The starting design is an 82-residue minibinder against a DUF5672 domain-containing protein from Bacteroidota. Its third strand pairs with the target's N-terminal strand, while its first helix and a loop rest against neighbouring side chains. All structures and binding effects here are computed, not measured.

Target: MFFIFGINRKPIGKESRKIYRNGSEVNAIITIYRTYFELFFIPLIPLGKKYSIFIPHSDEYFEQNYFSKMPEDLLEICRDVGRKY

Starting design: EIYRVDIIFVVEDKNGKTETIPYTFEADSPKEIFRKSLAVFPDVYKKVKAAVKAAKAKPNPGGFNYVRIQRVTVMMQIVNIN

Folding the sequences together gives this model.
């Protein structure tokens, strides 16, 4: 018997926003991801949204995933952007 | 019966470049599969941190790369031993 299953993360949107960081207004690039459960590589079930934020000014990158946590203030910004997705 | 399990992580940097991190183990029960699978994540975390550190040590535009998990694939095979 042989089974293949997994979780795949796909980008579904990218937005640019101005945010306040360390007393300065800087540009931030937010990417919206949606995860899918796949069976035999077929995406069957959408599971939820996750975000990443890149701040070119300071070369900072945060991602919401198992390996890294995003500061809550940045995560709230990402969630606002992601509401339309 | 023996289960052969492959867990494959596809990791991605901020530029879209990908790498794979494979884990393969055998188990003789579903409980052992679960236990061994849970041990995989700390090791992946360690490897990702090392990759970020190594990327910072190399001169390139953009400085260093963050790593995200793009895909996790589990392949499971029951191997009968008779």
């Amino acid at each position: 018997m042989f089974f293949i299953f997994g979780i795949n993360r796909k980008p579904i949107g990218k937005e640019s926003r101005k945010i306040y960081r360390n007393g300065s207004e800087v540009n931030a690039i937010i990417t919206i991801y949606r995860t899918y459960f796949e069976l035999f590589f077929i995406p069957l079930i959408p599971l939820g949204k996750k975000y990443s934020i890149f701040i070119p000014h300071s070369d900072e990158y945060f991602e919401q995933n198992y390996f890294s946590k995003m500061p809550e203030d940045l995560l709230e910004i990402c969630r606002d952007v992601g509401r339309k997705y | 019966e023996i289960y052969r399990v492959d867990i494959i992580f596809v990791v991605e940097d901020k530029n879209g470049k990908t790498e794979t991190i494979p884990y393969t183990f055998e188990a003789d029960s579903p409980k052992e599969i679960f236990r061994k699978s849970l041990a995989v994540f700390p090791d992946v975390y360690k490897k990702v941190k090392a990759a970020v550190k190594a990327a910072k040590a190399k001169p390139n535009p953009g400085g260093f790369n963050y790593v995200r998990i793009q895909r996790v694939t589990v392949m499971m095979q029951i191997v009968n031993i008779n």

Binder Q70, V72, V74, M76 and I78 form backbone hydrogen bonds with target R9, I7, F5, F3 and M1, respectively. Binder Y45, V48 and I69 gather around target F67. Every swap is in the binder, and each mutant is made from and compared with the baseline, the best design so far.

The first mutant, I8T/D28S/P42K, changes strand, loop and helix residues that make no lasting contact with the target. It is predicted to be neutral, and the baseline stays. The new side chains also remain free. Elsewhere, binder K14 meets target Y61 and binder V67 makes a backbone hydrogen bond to target N65, without evident benefit.

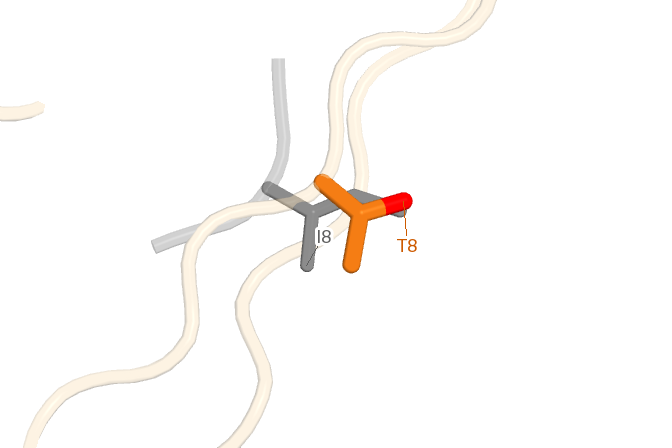
I8T, with the old side chain gray and the new one orange; target residues, blue in other close-ups, are too distant to be drawn. In every panel, a dashed line is a polar contact in that particular model; some don't hold up in repeat predictions, and the text doesn't count them.

I69Y/R71Y replaces the loop isoleucine on target F67 and a strand arginine that lies against target N8 and forms a salt bridge with target E38. The mutant ranks lower. It cannot be placed reliably on the target; crowding at 69 or the lost charge at 71 could be responsible.

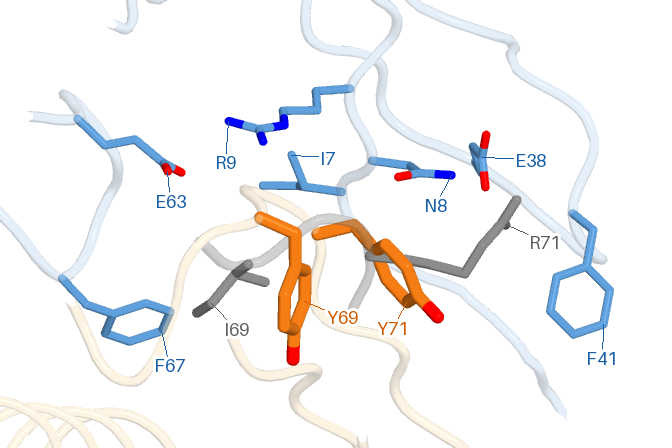
I69Y/R71Y among target residues including N8, E38 and F67.

F41L trims a helix residue that only grazes target F67. The ranking hardly moves, so the swap is not kept. Leucine makes no steady contact, suggesting that the ring contributes little in this baseline.

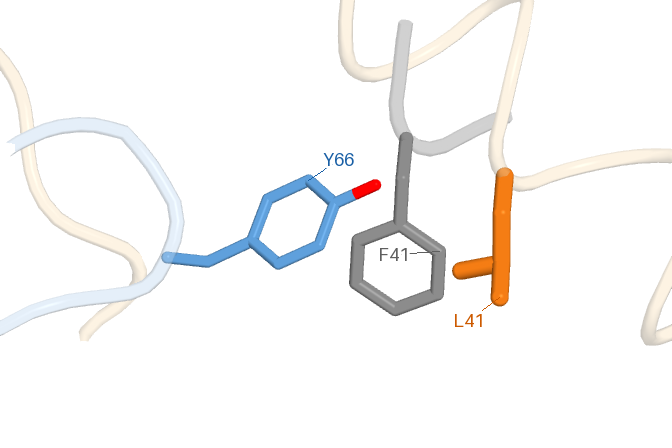
Binder F41L beside target Y66.

I69R puts a charge in place of the isoleucine resting on target F67. This is a poorer predicted binder. Its placement is uncertain, but a compact hydrocarbon probably suits the phenyl ring better than a long, charged side chain.

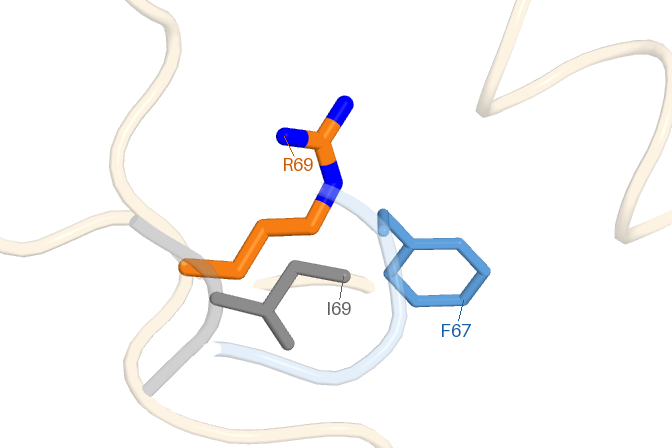
I69R with target F67.

K14E/M76L reverses the charge of a loop lysine paired with target D59, and replaces a methionine that bonds to the backbone of target F3 and leans on target F5. The pair ranks higher and becomes the baseline. Binder E14 has no steady partner, while L76 keeps the backbone bond and packs against target F3. Binder F41 now meets target F67 and binder K56 takes over the salt bridge to D59, though binder R68 stops packing against target E63. Either swap could underlie the gain.

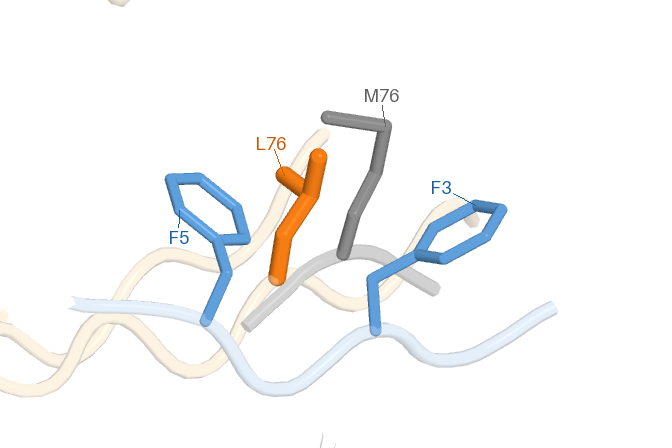
M76L with target F3 and F5.

F64L/Y66F alters two loop aromatics: binder F64 is free of the target, and binder Y66 touches target Y61. The predicted effect is neutral, leaving the baseline as it is. Binder F66 reaches target F54 as well as Y61, so added contact need not improve a design.

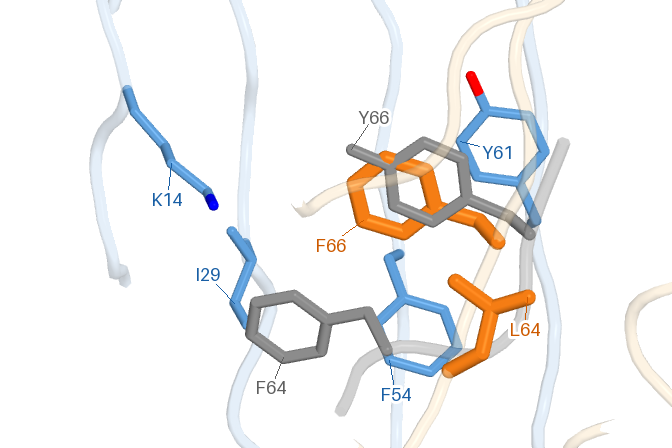
F64L/Y66F with target K14, I29, F54 and Y61.

P42K/L76M replaces a noncontacting helix proline and the leucine on target F3. The combination is predicted to be deleterious. Methionine keeps the backbone bond but not the packing on F3, and the bridge from binder K56 to target D59 disappears, although binder R68 regains its packing on target E63. These losses may matter, but neither swap is tested alone here.

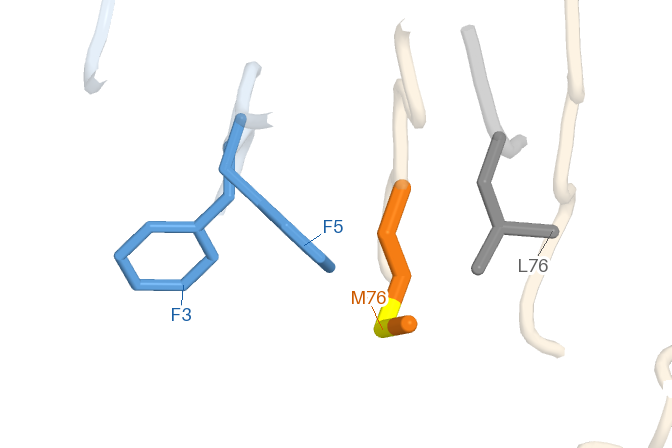
L76M beside target F3 and F5.

R71H/I78L changes the arginine at target N8 and E38, along with the isoleucine that bonds and packs with target M1. It ranks far lower. No dependable complex emerges. Histidine is shorter than arginine and mostly uncharged, so a lost salt bridge is plausible, though I78L may share the blame.

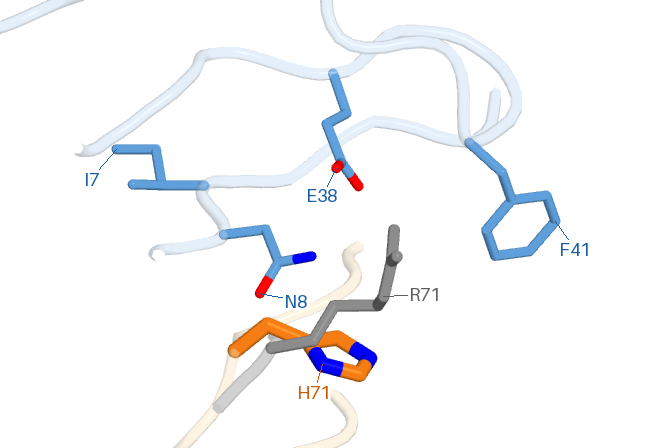
R71H with target I7, N8, E38 and F41.

F41E/I69D/L76R places charges at hydrophobic positions that, respectively, rest on target F67, brush target R9 and pair with target F3. The result is a much poorer predicted binder. Its contacts cannot be assigned, but moving charges out of water and against aromatic rings is likely to be costly.

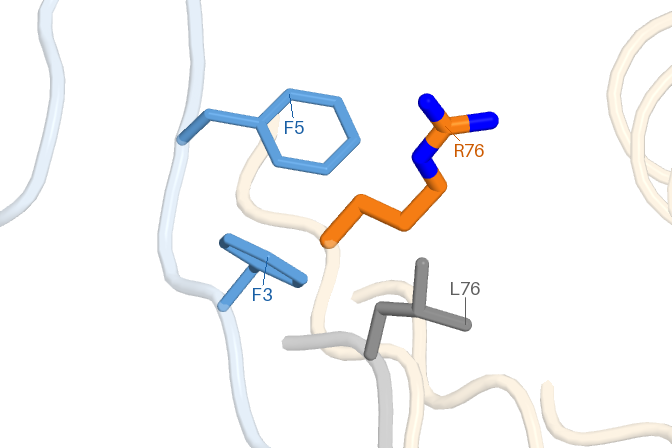
L76R near target F3 and F5, with the mutant laid onto the earlier design's pose.

L76E alone changes the leucine lying against target F3. It is predicted to be strongly deleterious. The binder finds no convincing position, and this time one swap is responsible: a carboxylate probably fares badly beside target F3 and F5, which offer no countercharge.

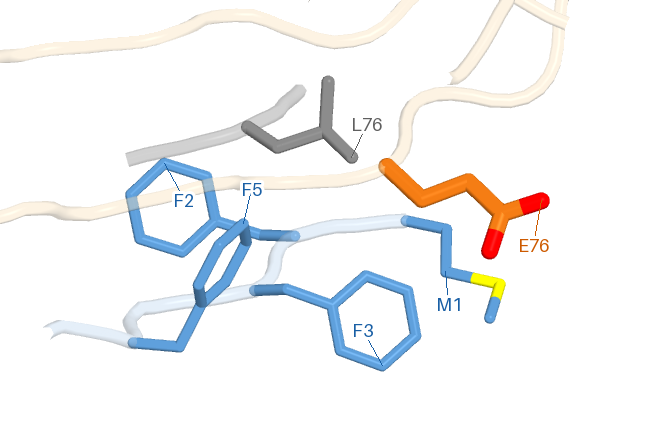
L76E overlaid on the earlier design's pose, with target M1, F2, F3 and F5.

In L38I/M75E/L76F, the old L38 skims target Y66 and F67, M75 covers target F2 and I4, and L76 sits on target F3. This mutant falls far below the baseline. With no trustworthy structure, the suspects are a charge on the oily F2 and I4 patch and excess bulk at binder position 76.

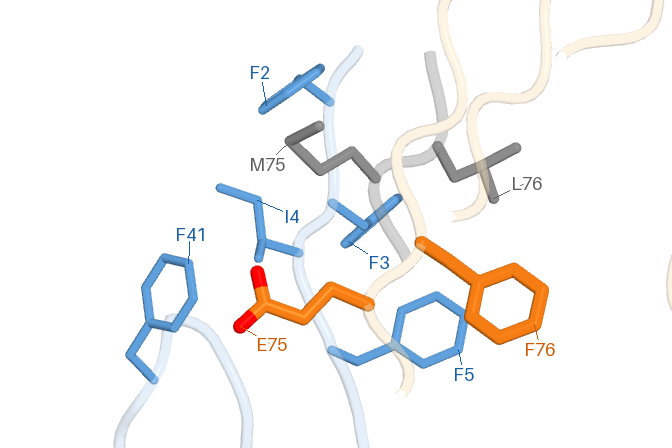
M75E/L76F on the earlier design's pose, with target F2, F3, I4, F5 and F41.

V10I/P61K/V67I changes a first-strand residue and two loop residues, none in steady contact with the target. It is a better predicted binder, and all three swaps are carried forward. Binder I67 lightly touches target Y61 and E63, I10 and K61 stay free, and binder L38 settles on target F67. The swaps may adjust the fold or loop, but the contacts give no clear explanation.

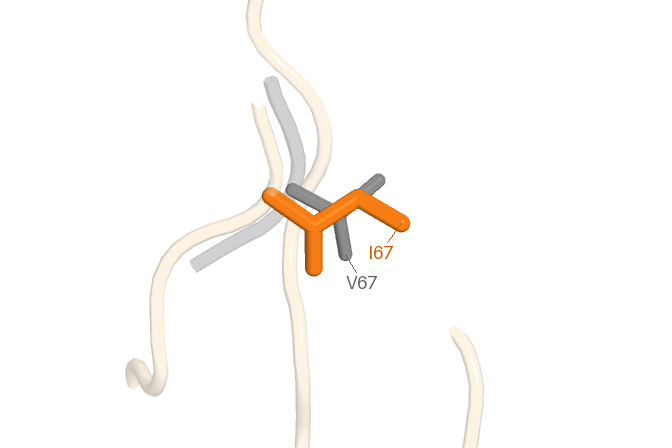
V67I, with no target residue near enough to draw.

R71E/V74L reverses the charge facing target E38 and enlarges the valine that bonds and packs with target F5. The ranking drops steeply. The binding geometry is unresolved. Repulsion between glutamates is a likely cause, consistent with the earlier mutants lacking R71, although leucine may also crowd F5.

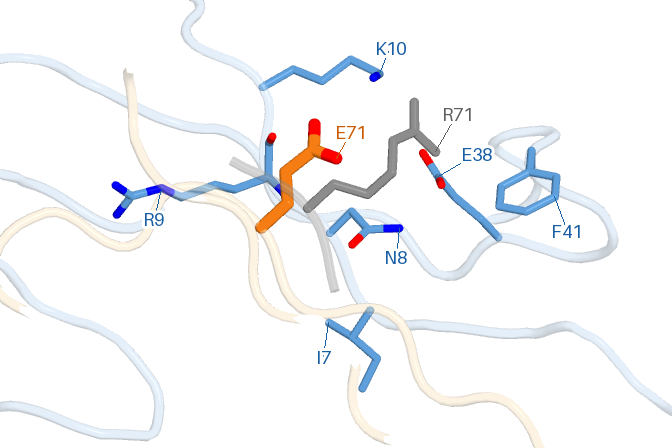
R71E among target residues including N8, R9 and E38.

L76M is now made alone, in a baseline where leucine holds only its backbone bond to target F3. The swap is predicted to be beneficial and joins the baseline. Methionine keeps that bond, and the changes lie elsewhere. Binder E14 forms a salt bridge with target R9, binder F41 shifts from target F67 to F5, and binder Y45 trades a hydrogen bond with target N65 for one with the backbone of target Y66. Binder L38 no longer packs on F67. Since P42K/L76M ranks lower in the earlier background, the choice between leucine and methionine seems to depend on the surrounding sequence.

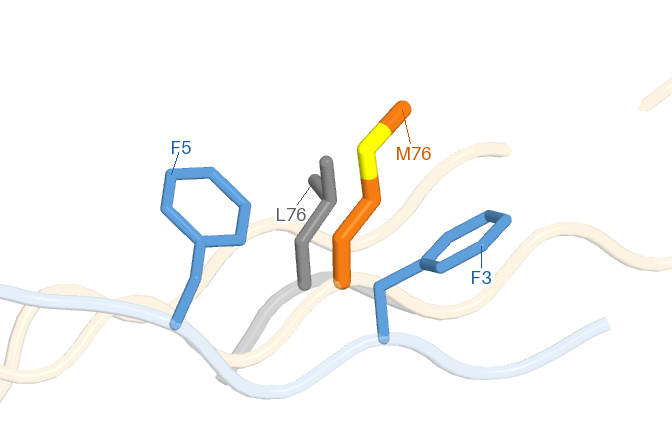
L76M next to target F3 and F5.

I67T/M76F replaces an isoleucine now packed against target Y61 and the methionine bonded to target F3. The mutant ranks lower. Threonine only grazes target Y61 and E63, while phenylalanine retains the backbone bond. Binder Q70 loses hydrogen bonds to target N8 and R9, though binder I69 gains a backbone bond to R9. Looser loop packing or a bulky ring disturbing the strand could explain the decline.

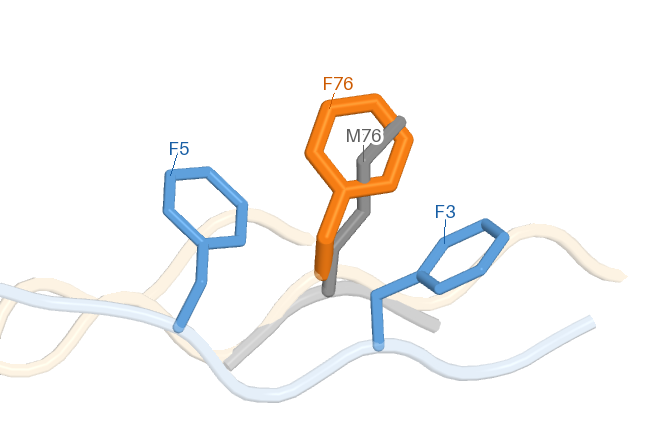
M76F with target F3 and F5.

K58D/Q77M changes a loop lysine with no steady partner and a glutamine lying on target F2. It ranks about level with the baseline and is not retained. Binder D58 stays free and M77 still meets F2, which apparently accepts either long, uncharged side chain.

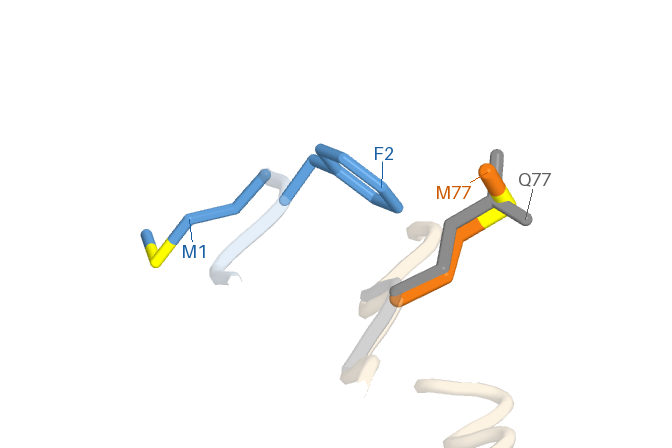
Q77M with target M1 and F2.

I69E introduces an acid where isoleucine contacts target F67. It is a far poorer predicted binder. Glutamate still lies against the ring, but binder E14 loses its bridge to target R9, binder Y45 its bond to target Y66, and binder I67 its packing on target Y61. Together with I69R, this suggests that neither charge suits the site.

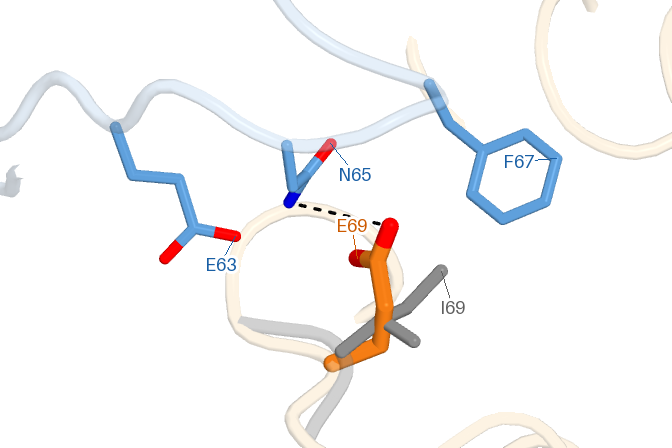
I69E with target E63, N65 and F67.

The best design overall comes from the lone L76M swap. It differs from the start by V10I/K14E/P61K/V67I, ranks far higher, and has a confidently predicted interface.

Final design: EIYRVDIIFIVEDENGKTETIPYTFEADSPKEIFRKSLAVFPDVYKKVKAAVKAAKAKPNKGGFNYIRIQRVTVMMQIVNIN

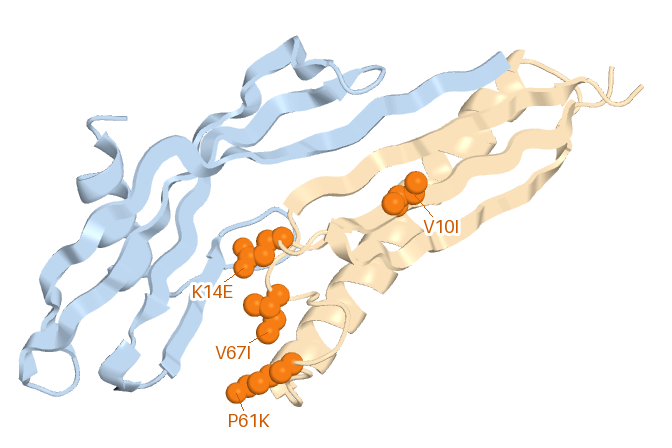
The final complex, with the target pale blue, the binder pale orange and side chains that differ from the start as orange spheres.

The predictions favor a binder whose residues 70 to 78 pair backbone to backbone with the target's N-terminal strand. Hydrophobic V74, M75 and I78 cover the oily stretch from target M1 to F5, and binder position 76 suits methionine or leucine, depending on context. At the polar end, binder Q70 hydrogen-bonds to target N8 and R9, and binder R71 pairs with target E38. Every mutant lacking that arginine ranks lower, though each carries another swap.

Beside the strand, the predictions favor hydrophobic cover for target F67 from binder Y45, V48, I69 and V72. Binder I67 on target Y61 and binder E14 opposite target R9 accompany the best result, without being tested singly. The clearest things to avoid are either charge at binder position 69 and an acid at 76. Arginine or phenylalanine at 76 and an acid at 75 also look unfavorable, on the weaker evidence of combined swaps.